# Reading a minibinder interface, one mutation at a time

A cysteine sat in the middle of this binding site, on a short helix near the start of a succinyltransferase-like protein from Bacillota. Facing it was a minibinder of 76 residues. Every structure and binding outcome described here was computed, not measured.

Target sequence: MKDYSLIKTCLINSFSRNLNCKNGQLKIYRGAKLDLHSTAKIDLNADLHMNMYHFKGSKAEGYLKMHENSKLHVNGEFKVFYGSTIQIFKDAELTIGKGYINSNSVIACSKNICICDGATIARGVYIYDGDHHKIQDDKGNTLNPSKPIFIGENVWIGTNSVILKGVDIGKGSIVAAGSVVTKNVPPNTIVAGVPAKIIKYIQRWG

Starting binder: SDLGGISYEALARLFGKPPKNEERMREVYREIGDLIREIGRDVARRHPGASPDEVADEVERELRRSPRFQELKRRA

This is the structural model for those sequences.
């Protein structure tokens, strides 16, 4: 693999106290940046590839940032392409199966995000289960709480799409490029638009 | 332990040549991993405030100067 760092991969998997390498490793490519709080935990049941597939001459940096008591469960081989960010906030939990997220995309996990096997996530996709800033009333109650995101098996998320908090995307569905998904998507459907709406039922894709 | 096909190509790039055969590849692979870890512990001890990237860069410099690395390269 182009730009794979054997030395960095060996060092992180041998010495990091954040990693539980049951059946996989954290594989480091050129420009990958890790910022792991000492209490963050990564359970590797399969390989996680950070910052893959650089274009020739690219200096794009990809980030894995994990805050206090955050958890990452890697249950299938997952490929994070160059320039993409995974950020897992305090006490939040991200679970990912086999799949990939293409370049310049962001997963920002403030509560709970689960991405099932077969994920095909295109470039410039944003997956946010929270707003990252609290809005509070006079009594200190949070008006905009984080809400879990669930992405079912074999989901295709098109370029420049946004998946917002509380969304459940049913298995086999397609989010067309440029969509903003604010509501649940039934299984085996194509949704499109801002906000995304159902445009077609399908049997399968790919 | 096996680092997979990606590690084969990375190892070949590090040495500038492919390993001679599968058995030799596994042996050298294990030994180079042990050497990287040994140097890594020593570098981290000498530079306790260094970032992981700084440690990795220094490990690479020391690895390439290591007589043991040069021997592994010849055996590969």
């Amino acid at each position: 693999m182009k730009d794979y760092s054997l030395i960095k991969t060996c060092l992180i998997n041998s010495f990091s106290r954040n990693l539980n390498c049951k059946n996989g490793q954290l594989k480091i490519y050129r420009g990958a940046k890790l910022d792991l709080h000492s209490t963050a935990k990564i359970d590797l049941n399969a390989d996680l590839h950070m910052n893959m597939y650089h274009f020739k001459g690219s200096k794009a940096e990809g980030y894995l940032k994990m805050h206090e008591n955050s958890k990452l469960h890697v249950n299938g081989e997952f490929k994070v392409f160059y320039g993409s960010t995974i950020q897992i906030f305090k006490d939040a939990e991200l679970t990912i199966g086999k799949g990939y997220i293409n370049s310049n995309s962001v997963i920002a996990c403030s509560k709970n995000i689960c991405i099932c096997d077969g994920a095909t996530i295109a470039r410039g996709v944003y997956i946010y289960d929270g707003d990252h800033h609290k809005i509070q009333d006079d009594k200190g109650n949070t008006l905009n709480p984080s809400k879990p995101i669930f992405i079912g098996e074999n989901v295709w998320i098109g370029t420049n799409s946004v998946i917002l908090k509380g969304v459940d995307i049913g298995k086999g569905s397609i989010v067309a490029a440029g969509s903003v998904v604010t509501k649940n998507v039934p299984p085996n459907t194509i949704v499109a638009g801002v906000p995304a709406k159902i445009i077609k039922y399908i049997q399968r894709w790919g | 332990s096996d680092l997979g096909g990606i590690s084969y190509e990375a190892l070949a790039r590090l040495f500038g040549k492919p390993p001679k055969n599968e058995e030799r590849m596994r042996e050298v692979y294990r030994e180079i991993g042990d050497l990287i870890r040994e140097i890594g512990r020593d570098v981290a001890r000498r530079h306790p405030g260094a970032s992981p990237d700084e440690v990795a860069d220094e490990v690479e410099r020391e690895l390439r100067r290591s007589p043991r690395f040069q021997e592994l390269k010849r055996r590969a």

In the starting model, the binder's helix 1 lay against the target's opening residues, including M1, Y4 and L6. Helices 2 and 3 covered the target helix from I7, past the cysteine C10, to F15.

At each step, a script made one mutation in the baseline, meaning the best design so far. Mutated positions always belong to the binder.

## 1. L to A at position 11

The binder carrying L to A at position 11 was predicted to bind less well than the baseline and was set aside. This helix 1 leucine had only grazed target L6, yet with alanine the binder could not be placed reliably. So light a contact hardly explains the loss, though leucine may have supported the binder's own fold.

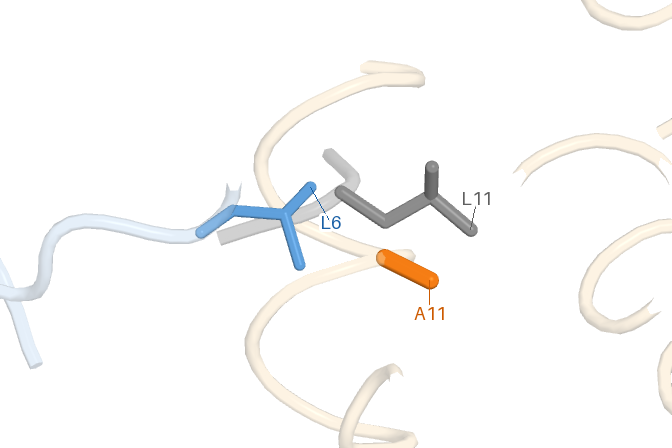
L to A at position 11 beside target L6, with the old side chain in gray, the new one in orange and the target in blue. Dashes in these pictures mark polar contacts in a single prediction; a bond that most other predictions lack is treated as absent in the text.

## 2. R to M at position 13

In simulations of the complex, the variant with R to M at position 13 was predicted to bind about as well as the baseline. The helix 1 arginine had hydrogen-bonded to the backbone of target M1, whereas methionine rested against target K2. One contact apparently made up for the other, and arginine stayed.

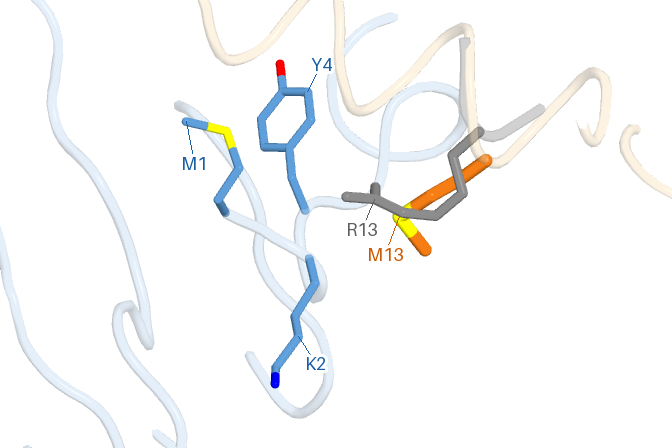
R to M at position 13, with target M1, K2 and Y4.

## 3. I to V at position 6

The binding prediction for I to V at position 6 was a gain, making this the new baseline. Isoleucine, in helix 1, had touched target M1, Y4 and K27. Valine met target Y4 and Y29, while binder L11 settled against target L6. Being one carbon smaller, valine may have let the helix sit more snugly.

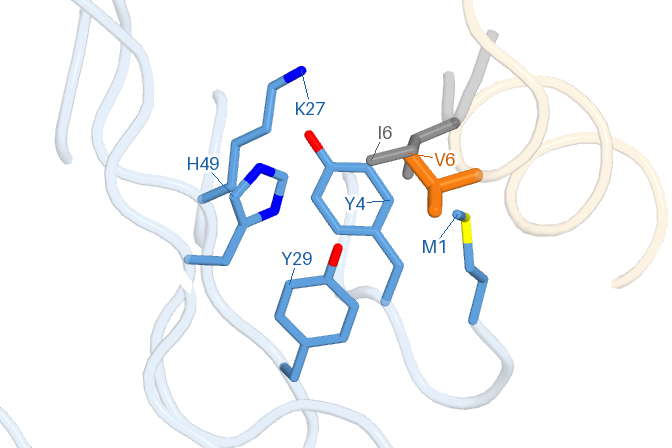
I to V at position 6, with target M1, Y4, K27, Y29 and H49.

## 4. R to M at position 37

As modelled, the binder carrying R to M at position 37 bound far less favorably than the baseline, so arginine remained. From helix 2, it had lain across target C10, S14 and F15. Methionine gave no dependable binding arrangement. It is long and flexible too, which suggests that arginine's charged tip mattered.

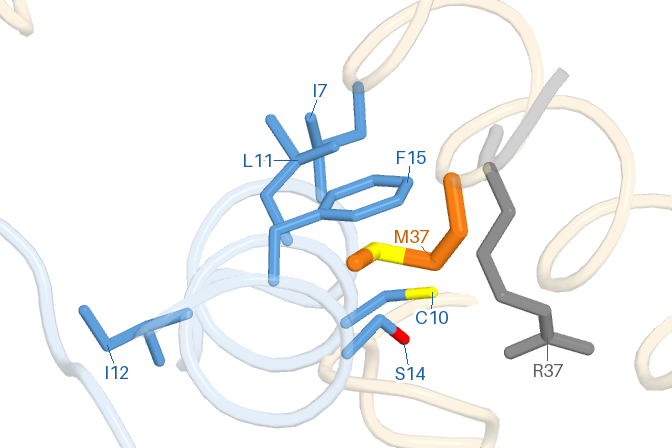
R to M at position 37, with the variant laid onto the earlier design's pose near target residues including C10, S14 and F15.

## 5. R to N at position 37

In simulations, the variant with R to N at position 37 was predicted to bind far worse than the baseline, and it was dropped. Arginine's fit against target C10, S14 and F15 again gave way to an uncertain complex. Asparagine is polar but short and neutral, so polarity alone seemed a poor substitute for reach and charge.

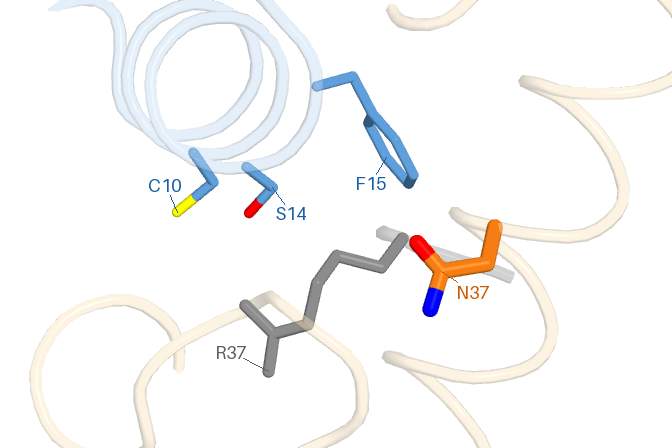
R to N at position 37, with target C10, S14 and F15.

## 6. E to Q at position 60

The predicted result of E to Q at position 60 was no real change in binding, and glutamate stayed. Both side chains reached from helix 3 to target I7, a contact that probably depended more on shape than charge. Elsewhere, binder R13 gained a hydrogen bond to the backbone of target K2, while binder L11 eased off target L6.

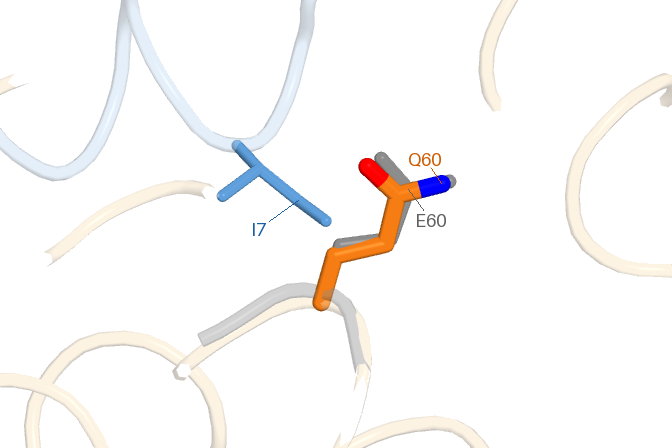
E to Q at position 60, beside target I7.

## 7. F to L at position 15

Computationally, the binder carrying F to L at position 15 bound better than the baseline and replaced it. Neither side chain at this helix 1 position made lasting contact with the target, and binder L11 lost its packing against target L6. The contacts do not explain the gain, which may have arisen within the binder.

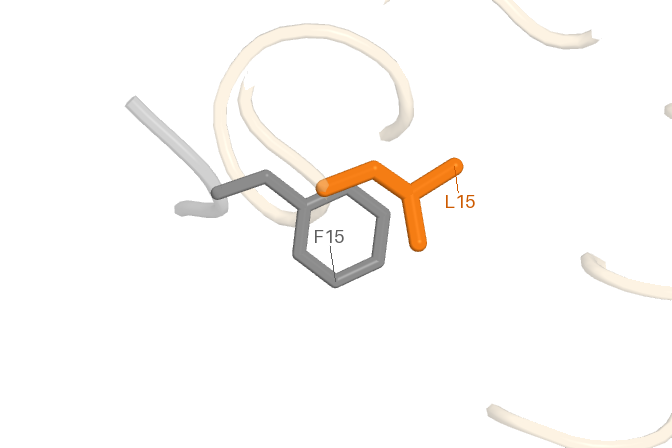
F to L at position 15, with no target residue close enough to be drawn.

## 8. R to K at position 41

In the modelled complex, the variant with R to K at position 41 bound comparably to the baseline, which was retained. Lysine leaned from helix 2 onto target F15 as arginine had, and binder A10 picked up target L6. Either long, positively charged side chain seemed able to cover the aromatic ring.

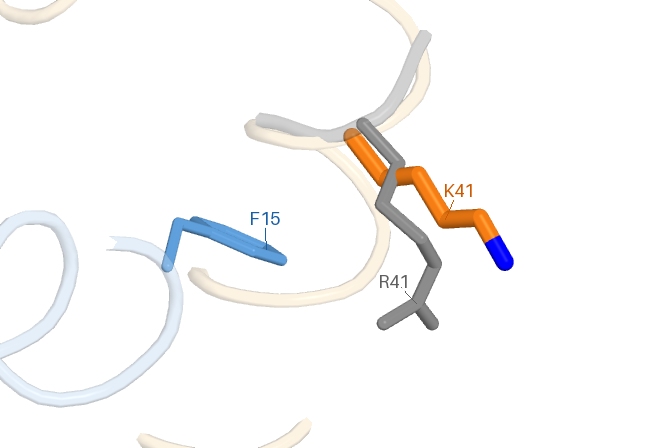
R to K at position 41, beside target F15.

## 9. L to W at position 11

The binding prediction for L to W at position 11 was a large loss, so leucine stayed. Tryptophan packed against target L6, which leucine only brushed, so the cost did not come from losing that contact. Its bulky rings may have crowded helix 1. With alanine also unfavorable, this position appeared to prefer a medium-sized side chain.

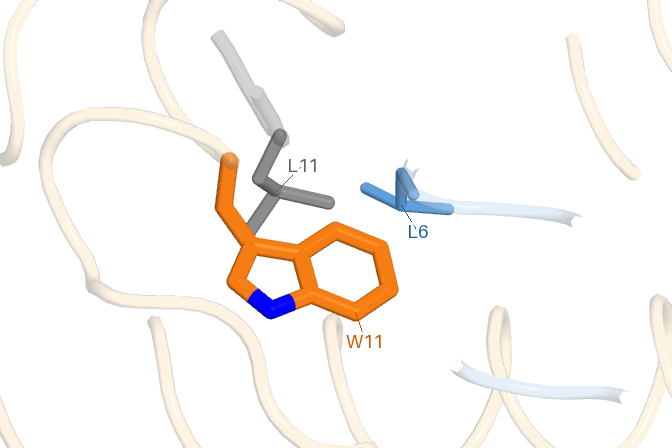
L to W at position 11, beside target L6.

## 10. Y to F at position 29

The binder carrying Y to F at position 29 was predicted to bind less favorably than the baseline and was not kept. Both rings lay against target L6 from helix 2, leaving the loss unexplained by contacts. Phenylalanine lacks only tyrosine's hydroxyl, which perhaps helped orient the ring or suited a partly exposed position.

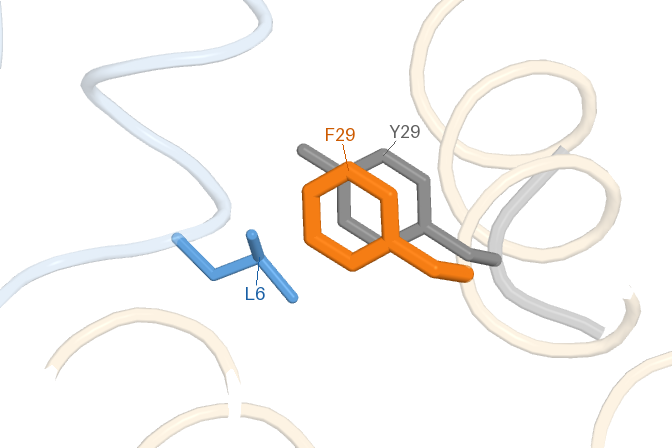
Y to F at position 29, beside target L6.

## 11. D to A at position 53

In the computed complex, the variant with D to A at position 53 bound far worse than the baseline, and it was discarded. The helix 3 aspartate had formed salt bridges with target K8 and K33. Alanine offers those lysines no negative charge, and the binder's placement became uncertain. The charge pairing probably anchored this part of the interface.

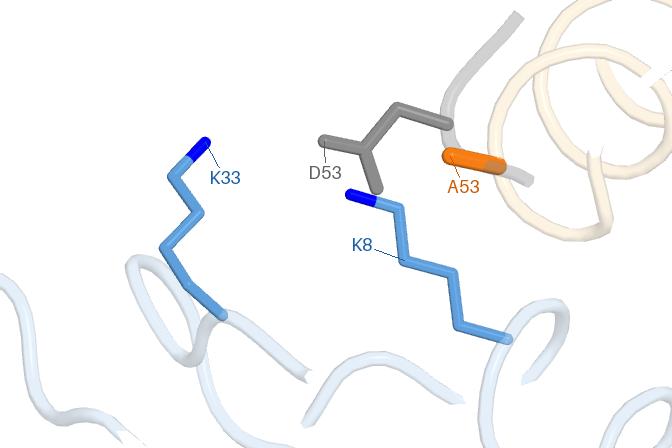
D to A at position 53, with target K8 and K33.

## 12. R to L at position 37

The predicted effect of R to L at position 37 was a loss in binding, leaving arginine in place. In this baseline, arginine touched target S14 and F15. Leucine met both and added target C10, so wider contact was not enough. Like methionine and asparagine, it lacks the charged, hydrogen-bonding tip that this position seemed to favor.

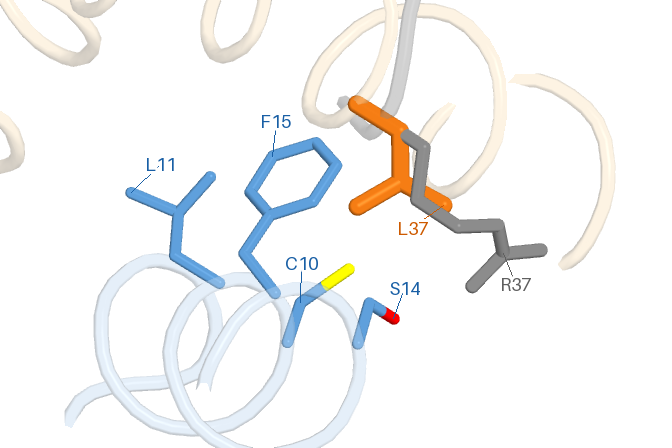
R to L at position 37, with target C10, L11, S14 and F15.

## 13. G to L at position 33

Computationally, the binder carrying G to L at position 33 bound far better than the baseline and took its place. Glycine, with no side chain, had scarcely reached target C10. Leucine nestled against target L6 and C10, probably filling a hydrophobic gap, and it may also have steadied helix 2, since it favors helices more than glycine does. Binder R37 regained target C10, and binder R13 added a hydrogen bond to the backbone of target K2.

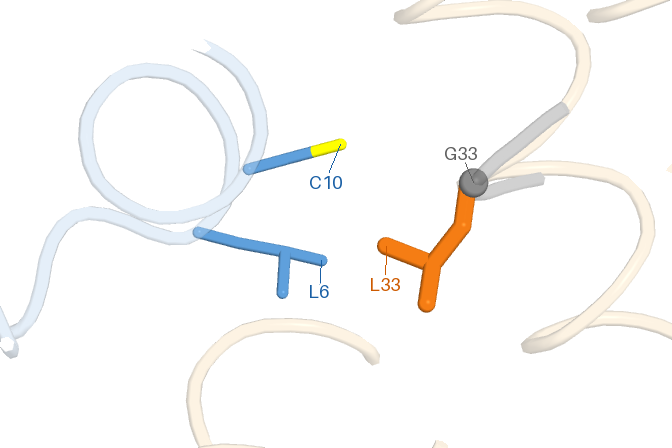
G to L at position 33, with target L6 and C10.

## 14. A to E at position 10

In simulations, the variant with A to E at position 10 was predicted to bind less well than the baseline, so alanine stayed. Alanine had sat against target Y4. Glutamate touched target L6 as well, but binder R13 lost its hydrogen bond and packing with target K2. A larger, charged group beside these hydrophobic side chains may have nudged helix 1 aside.

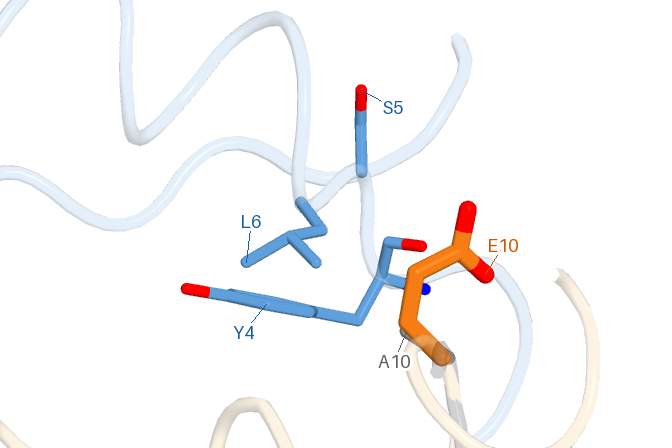
A to E at position 10, with target Y4, S5 and L6.

## 15. L to I at position 14

The binding prediction for L to I at position 14 was a loss, and the baseline held. Isoleucine pressed on target L6, which leucine had only skimmed, but binder R13 lost its hydrogen bond to the backbone of target K2. Isoleucine branches closer to the main chain, which may have disturbed this turn of helix 1.

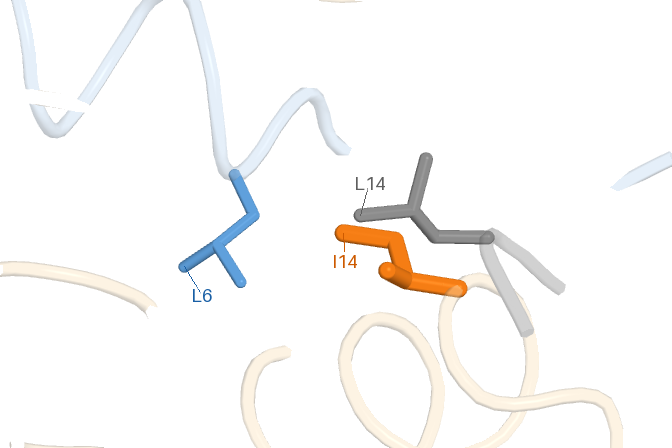
L to I at position 14, beside target L6.

## 16. A to E at position 56

The binder carrying A to E at position 56 was predicted to bind less favorably than the baseline and was set aside. Glutamate, in helix 3, kept alanine's contact with target K8 and added a hydrogen bond to target S5, while binder L11 packed against target L6. However, binder R13 lost its hydrogen bonds to the backbone of target M1 and K2. Making room for glutamate may have shifted the target's opening loop.

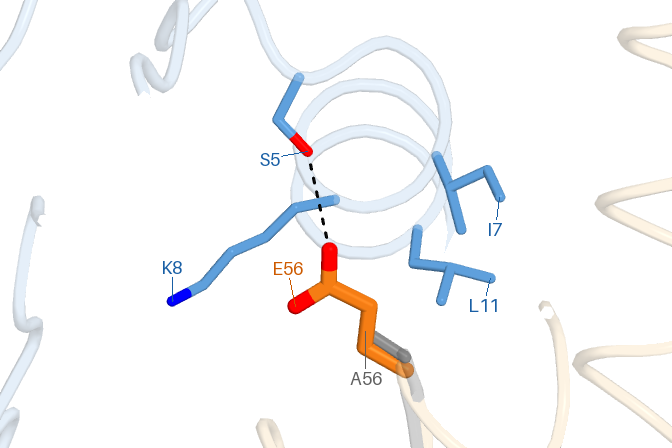
A to E at position 56, with target S5, I7, K8 and L11.

## The resulting design

The best design carried three mutations: I to V at position 6, F to L at position 15 and G to L at position 33. It was predicted to bind far better than the starting binder, and its interface was modelled with confidence.

Final binder: SDLGGVSYEALARLLGKPPKNEERMREVYREILDLIREIGRDVARRHPGASPDEVADEVERELRRSPRFQELKRRA

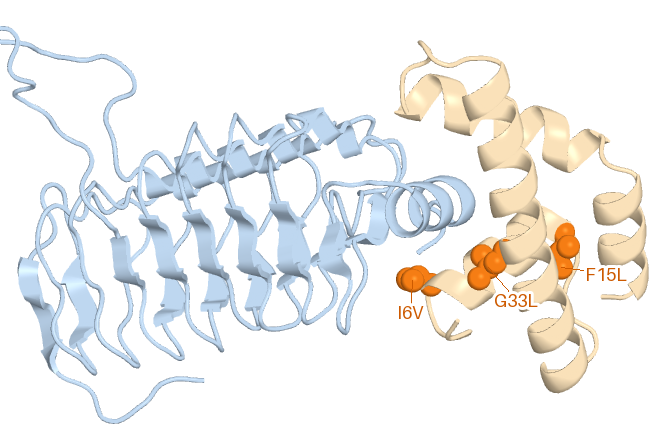
The whole final complex, with the target in pale blue, the binder in pale orange and the side chains that differ from the start as orange spheres.

## What this target wants from a binder

The predictions favored hydrophobic cover for the target helix. Binder L33 lay against target L6 and C10, while binder I36, V59 and L63, which were never varied, together covered target I7, C10 and L11. Around that core, the models preferred aspartate at position 53, paired with target K8 and K33, and arginine at 37, which in the final model spanned target C10, S14 and F15 and hydrogen-bonded to that serine.

Near target Y4, compact side chains fared best, with valine at binder position 6 and alanine at 10. Binder R13 held the backbone of the target's opening loop, although methionine had matched it in the starting design. The predictions also favored leucine at binder positions 11, 14 and 15 and tyrosine at 29, and they tolerated lysine at 41 and glutamine at 60.

The changes to avoid, by these predictions, were removing the charge at 37 or 53, making position 11 much smaller or larger, and putting glutamate in place of alanine at 10 or 56. Several mutations added a contact and still weakened predicted binding, so a new contact is best judged alongside what happens across the rest of the interface.